Designing a minibinder for a killer toxin-like crystallin domain

The target is a Streptomyces killer toxin-like beta/gamma crystallin domain-containing protein from Actinomycetes, and the binder is a helical protein of 66 residues.

Target sequence: MAVLTALAGTLTTVLTASPAAAAGCYEGAVSFPTQNLTVGSIRYLPSASSYYTTSSRCSDIQIDLTNNGDVYWDVRLCWWGGTCKPYQLVRANAGYVILATQVLDGTKFTIQIYNSFDWDYPVGGKVAA

Starting binder: MDLENISKEALIEELYEEEMQVAVSSFFDNQSEFESFLKTLKSKEELIKAYKDMKEYLEMYKERQA

The target's site consists of strands, which present Leu77, Trp79 and Thr107 among others, and loops running from Gly81 to Lys85 and from Gln102 to Asp105. All structures and effects on binding described here are computed estimates, not measurements. Each design is made from the best design so far and compared with it.

The first design carries F27D/K49I. The binder's Phe27 rests on target Trp79 and Thr83, while its Lys49 only grazes Gly81 and Thr83. Does the pair improve predicted affinity?

Result: No, predicted affinity is far poorer, and no reliable complex emerges. A small, charged aspartate is probably a poor substitute for a ring lying against tryptophan, though Ile49 may share the blame.

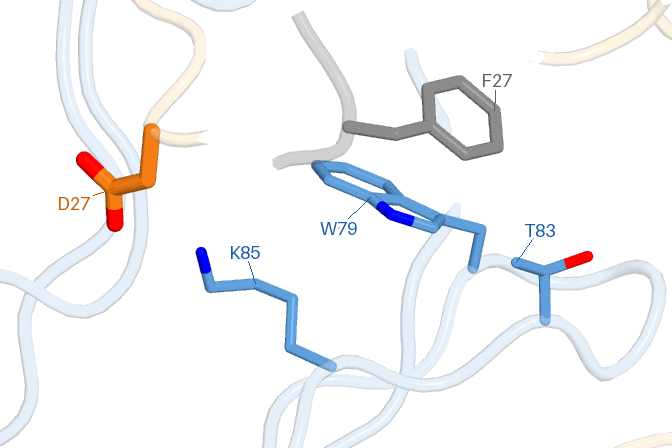
F27D, overlaid on the earlier design's pose near Trp79, Thr83 and Lys85, with the old side chain gray, the new one orange and target residues blue. Only one of the repeated predictions is pictured each time, with dashes for its possible hydrogen bonds; only those that persist from model to model count as bonds in the text.

The binder's Ala50, in helix 4, just brushes target Thr83. Does modelled binding rise after A50F?

Result: No, it falls steeply, leaving the binder's placement uncertain. There may be too little room for a ring so near the target's loop.

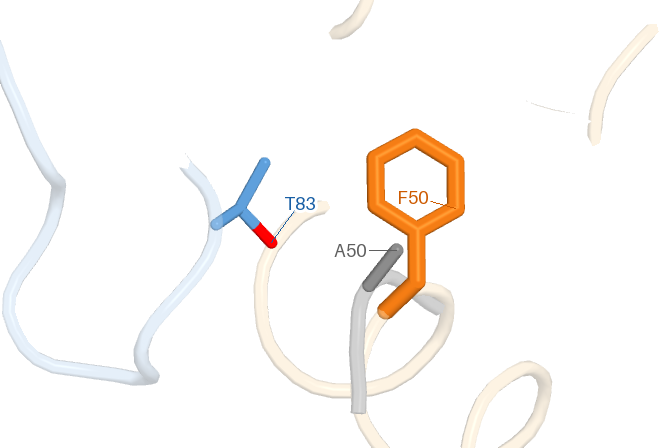
A50F beside target Thr83.

Leu11, in the binder's first helix, has no lasting contact with the target. True or false: L11I is predicted to cost some binding.

Result: False; predicted binding improves, and L11I is kept. Ile11 also stays off the target, but the backbone of the binder's Phe27 gains a hydrogen bond to target Trp79. The branched side chain may act indirectly, by adjusting how the helices pack.

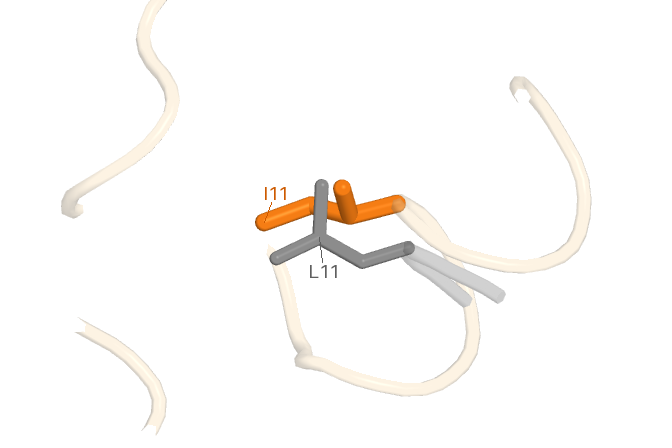
L11I, with no target residue close enough to draw.

The next edit, A50M, replaces the binder alanine that skims target Thr83. Does it give better predicted affinity?

Result: No, it is predicted to be much poorer, with no dependable pose. Methionine is more flexible than phenylalanine yet fares badly too, which suggests that bulk is the trouble.

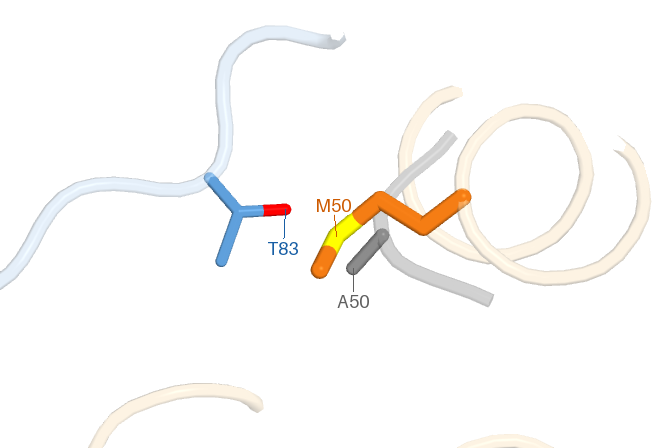
A50M, overlaid on the earlier design's pose, beside target Thr83.

Leu41 lies in a binder loop and makes no consistent target contact. Does computed binding rise after L41F?

Result: No, it drops sharply, and the complex becomes uncertain. Target contacts do not explain this; the larger ring might disturb the binder's own fold.

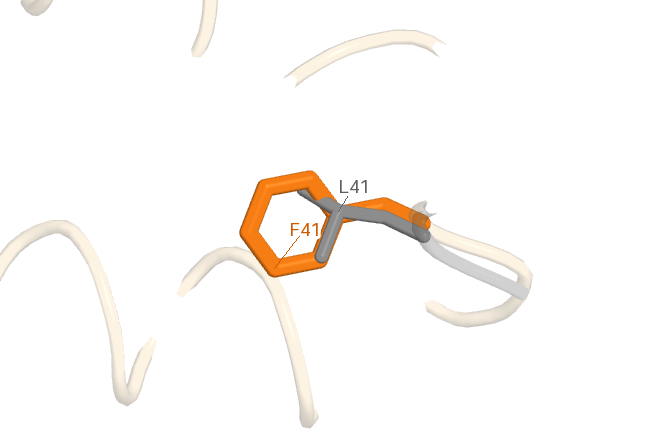
L41F, overlaid on the earlier design's pose, with no target residue within drawing range.

A50F is now made alongside Ile11, with the binder's Ala50 still at the fringe of target Thr83. True or false: the edit costs predicted binding.

Result: True, much of the predicted binding is lost, and no clear pose forms. The change in helix 1 apparently makes no room for the ring.

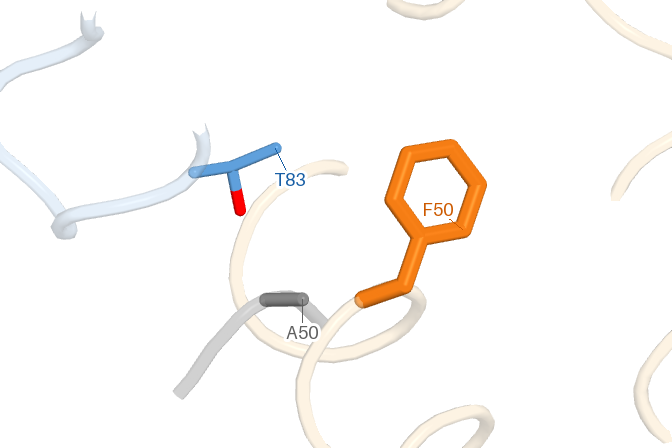
A50F next to target Thr83.

In D29G/R64Q, the binder gives up Asp29, which forms a salt bridge with target Lys85, and Arg64, which lies against target Asp105 and hydrogen bonds to its backbone. Is predicted affinity better?

Result: Yes, it is better, and both edits carry forward. Gly29 has no lasting contact, while Gln64 retains the backbone hydrogen bond, which needs no charge. The binder's Ser26 now hydrogen bonds to the backbone of target Gln102, its Phe28 meets Lys85, and its Lys49 meets Gly82. Both binder phenylalanines, 27 and 28, leave Thr83, and the bond from Phe27 to Trp79 disappears. Glycine may let helix 2 settle differently, but neither edit is tested alone.

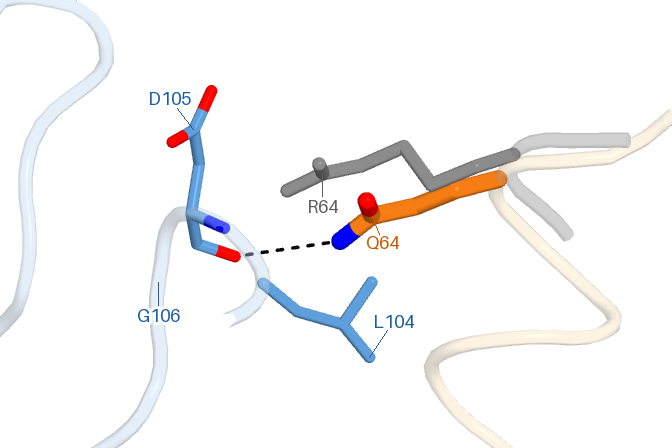
R64Q beside target Leu104, Asp105 and Gly106.

The binder's Ala23 touches target Trp79, and its Lys49 lies along Gly81 and Gly82. Does modelled binding rise after A23K/K49R?

Result: No, it stays about flat, and the pair is not kept. Lys23 loses hold of Trp79, and Arg49 keeps only Gly82. Meanwhile the binder's Phe27 reaches target Val103 and its Phe28 reaches Trp79, so gains and losses may cancel.

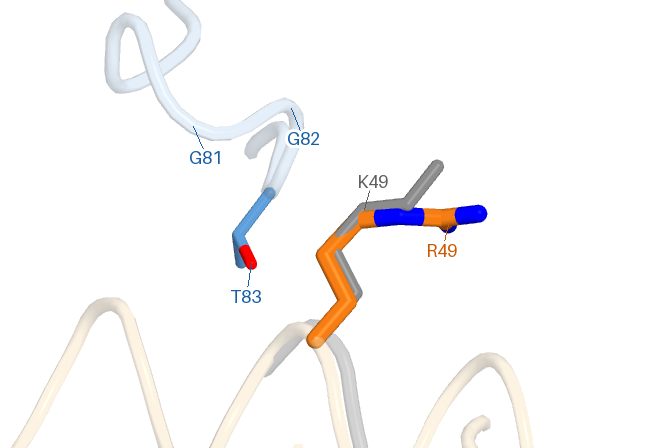
K49R beside target Gly81, Gly82 and Thr83.

A50F is next combined with Gly29 and Gln64, in a binder whose Ala50 still only grazes target Thr83. True or false: predicted binding suffers.

Result: True, it suffers badly, again without a trustworthy pose. The same result in different backgrounds strengthens the inference that this position needs a small residue.

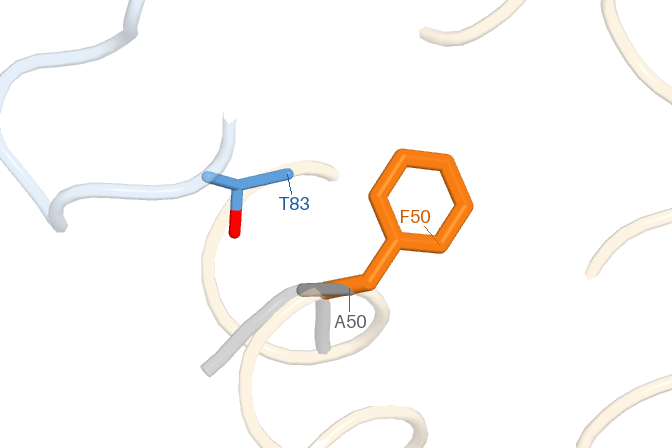
A50F with target Thr83.

The binder's Phe28 leans on target Lys85, and its Lys49 on Gly81 and Gly82. Does F28Y/K49R give better predicted affinity?

Result: No, predicted affinity is far poorer, and the binder finds no settled position. Arg49 is tolerated alongside Lys23, so suspicion falls on Tyr28, whose hydroxyl may be hard to accommodate. That edit is not isolated, however.

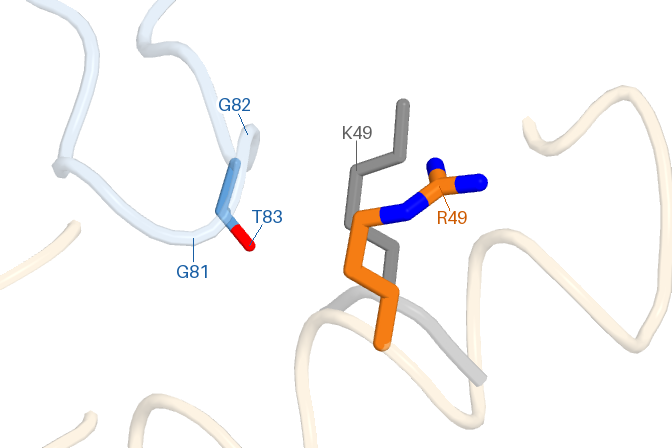
K49R near target Gly81, Gly82 and Thr83.

Glu17, in a loop between the binder's first two helices, makes no regular target contact. Does computed binding rise after E17N?

Result: Yes, it rises, and E17N is kept. Asn17 stays clear of the target too, but binder residues Phe27, Phe28 and Gln64 now pack against target Val103, Trp79 and Leu104, respectively. Asparagine often suits turns and may help position helix 2.

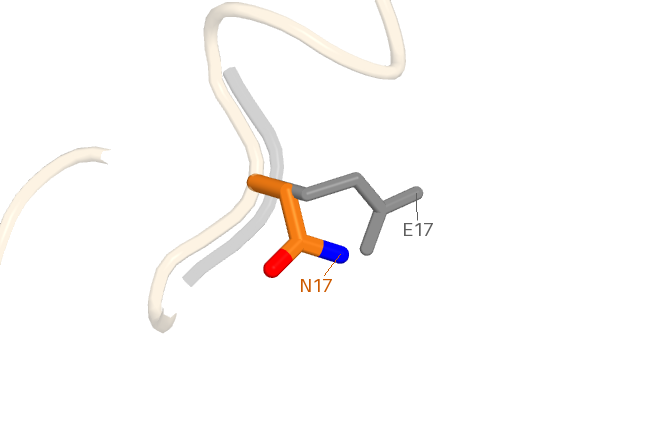
E17N, with no target residue near enough to show.

The binder's Phe28 now spans target Trp79 and Lys85, and its Met60 rests on Leu104 and Gly106. True or false: F28L/M60K costs predicted binding.

Result: True, the predicted loss is large. Leu28 holds Trp79 but not Lys85, while Lys60 stays on Leu104 and hydrogen bonds to the Gly106 backbone. The binder's Phe27 trades its packing on target Lys85 and Val103 for Cys78, Thr107 and Phe109. Losing a ring may unseat helix 2, or a charge may be unwelcome beside Leu104; the pair cannot be separated.

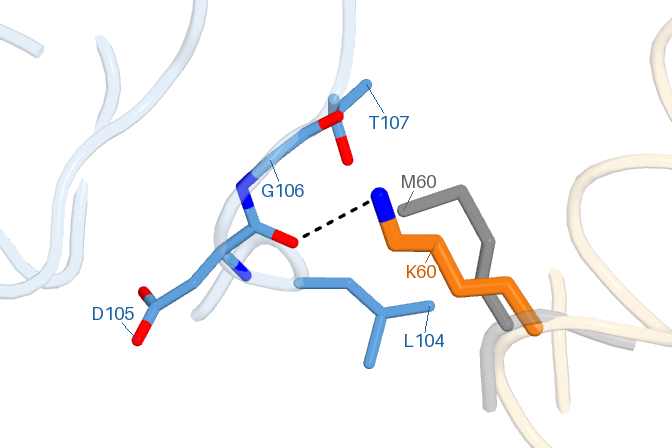
M60K beside target Leu104, Asp105, Gly106 and Thr107.

The binder's Lys49 touches target Gly82, while its Gln64 packs against Leu104 and hydrogen bonds to the Asp105 backbone. Does K49Y/Q64E improve predicted affinity?

Result: No, it is predicted to be much poorer, with no credible pose. Glutamate lacks glutamine's donor group and brings negative charge toward Asp105, while tyrosine could crowd the glycine loop. Either might be responsible.

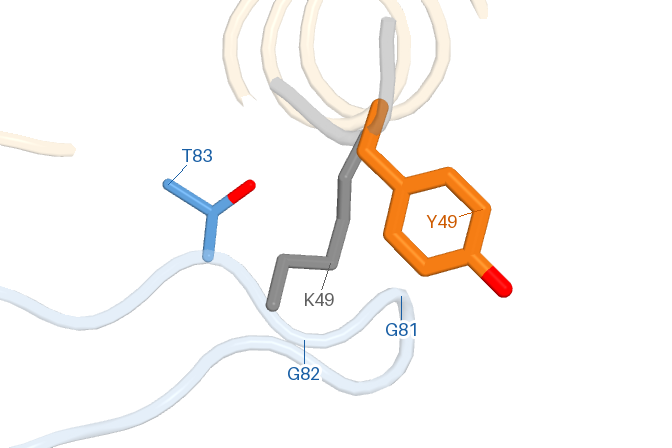
K49Y beside target Gly81, Gly82 and Thr83.

The binder's Phe27 now nestles among target Leu77, Trp79, Lys85, Ala100 and Val103, with a backbone hydrogen bond to Lys85. Its Phe28 covers Trp79 and Lys85. Does modelled binding rise after F27R/F28Y?

Result: No, it falls a long way, and the pose is unresolved. Arginine puts charge into a mostly nonpolar patch beside a lysine, a likely mismatch, although Tyr28 is also suspect.

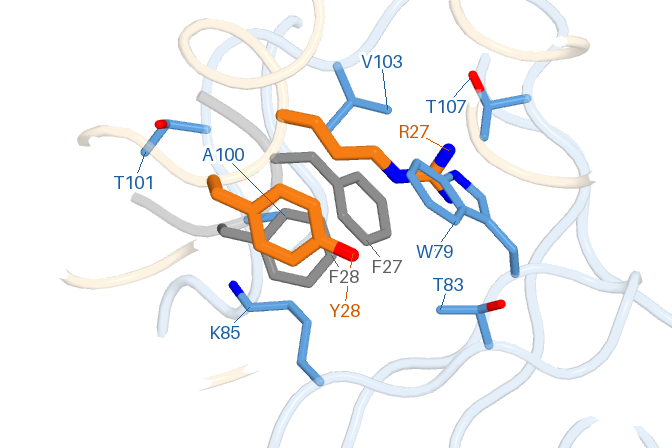
F27R/F28Y, overlaid on the earlier design's pose, among target residues including Trp79, Lys85, Ala100 and Val103.

Tyr16, in the binder's helix 1, has no persistent target contact. True or false: Y16K costs predicted binding.

Result: False; predicted binding is retained at about the same level, and the edit is not adopted. Lys16 also stays off the target, and the ring seems dispensable in this design.

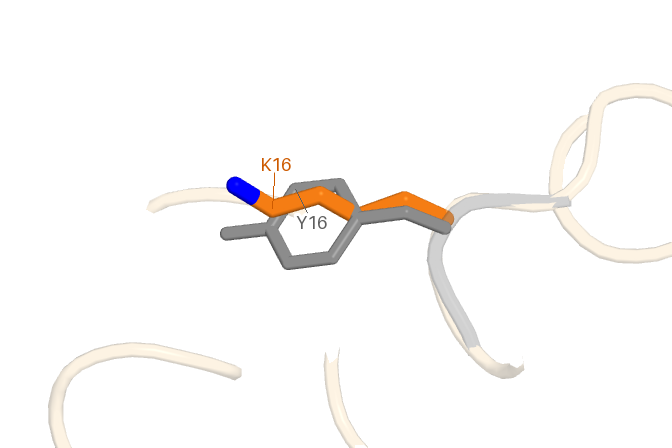
Y16K, with no target residue close enough to draw.

Neither the binder's Met20, in helix 2, nor its Phe34, in helix 3, steadily touches the target. Does M20Y/F34L give better predicted affinity?

Result: Yes, predicted affinity is better, and both edits are kept. Neither new residue forms a lasting target contact, so the interface offers no explanation. Better packing within the binder is one possibility.

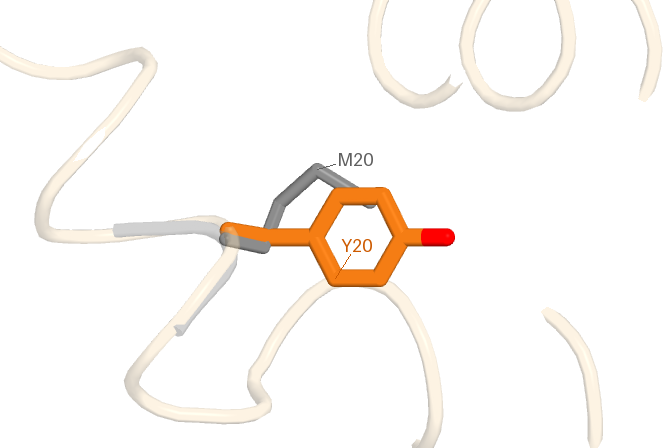
M20Y, with no target residue within drawing range.

Y16K is now made alongside Tyr20 and Leu34, with the binder's Tyr16 still lacking a steady target contact. Does computed binding rise?

Result: No, it falls heavily. Lys16 remains off the target, but the interface shifts. Binder Ala23 meets target Trp79, and new backbone hydrogen bonds link binder Ser26 to Thr101 and binder Lys49 to Thr83. Binder Phe28 and Gln64 lose their packing on Lys85 and Leu104. Tyr16 may matter more to the fold after M20Y/F34L, so an edit that is neutral in one design need not be in another.

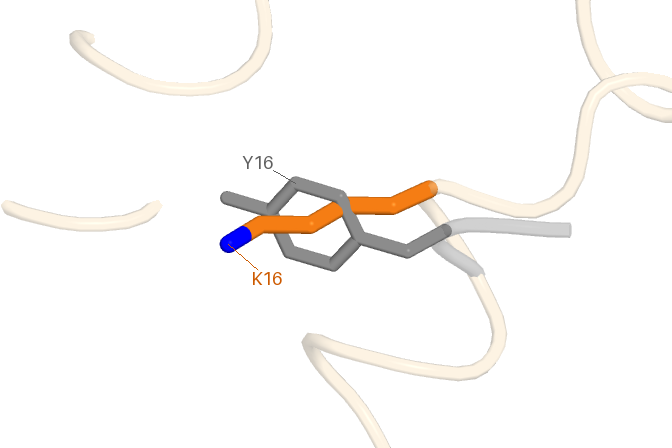
Y16K, with no target residue near enough to show.

The binder's Ser26 hydrogen bonds to the backbone of target Gln102, while its Ala23 has no regular target contact. True or false: A23V/S26A costs predicted binding.

Result: True, a great deal of predicted binding is lost. Val23 makes no steady contact, and Ala26, lacking the hydroxyl, only brushes target Trp79, Ala100 and Thr101. Binder Phe27 lets go of Leu77 and Lys85, while binder Phe28 gains Thr83 and binder Asp53 bonds to the Gly81 backbone. The serine probably helps seat helix 2, though valine, a weaker helix former than alanine, may contribute to the loss.

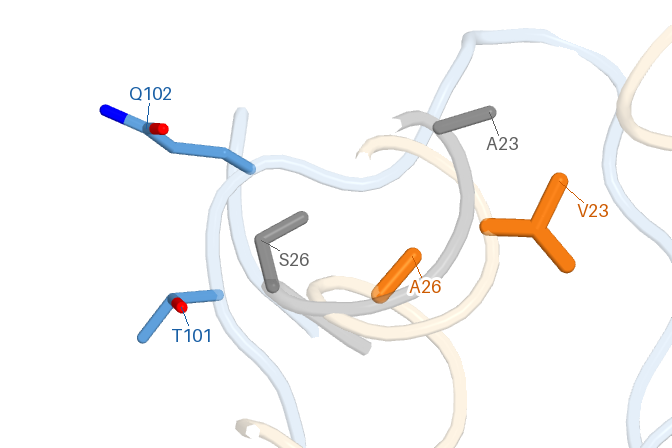
A23V/S26A beside target Thr101 and Gln102.

The best design overall carries L11I/E17N/M20Y/D29G/F34L/R64Q. It is predicted to bind far better than the starting binder, and its interface is modelled with confidence.

Final binder: MDLENISKEAIIEELYNEEYQVAVSSFFGNQSELESFLKTLKSKEELIKAYKDMKEYLEMYKEQQA

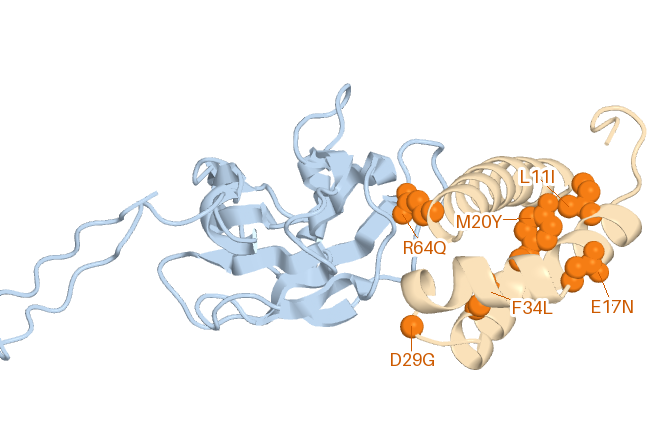
The whole final complex, with the target pale blue, the binder pale orange and side chains that differ from the start as orange spheres.

What does this target want from a binder? The predictions favor phenylalanine at binder positions 27 and 28, covering target Trp79 and Lys85, with Phe27 also reaching Leu77 and Val103. They favor hydrogen bond donors facing the target's loop backbone: binder Ser26 for Gln102 and binder Gln64 for Asp105. A salt bridge from position 29 appears unnecessary.

Helix 4 supplies most of the remaining interface. The binder's Tyr57, Met60 and Tyr61 give large, mostly nonpolar surfaces to target Leu104, and Tyr57 also bonds to its backbone. Binder Asp53 hydrogen bonds to target Thr83, binder Met54 lies on Trp79, and binder Lys49 on Gly82, while Phe37 of helix 3 meets Thr83. Of these, only positions 49 and 60 are edited, so the case for the others rests on their modelled contacts.

The predictions most clearly disfavor bulk at binder position 50, along with phenylalanine at 41 and, once Tyr20 and Leu34 are present, lysine at 16. On the weaker evidence of paired edits, they disfavor charge at 27 or 60, tyrosine or leucine at 28, isoleucine or tyrosine at 49, glutamate at 64, and valine at 23 with alanine at 26. Most of the favored edits lie off the interface, which suggests that supporting the contact residues matters as much as choosing them.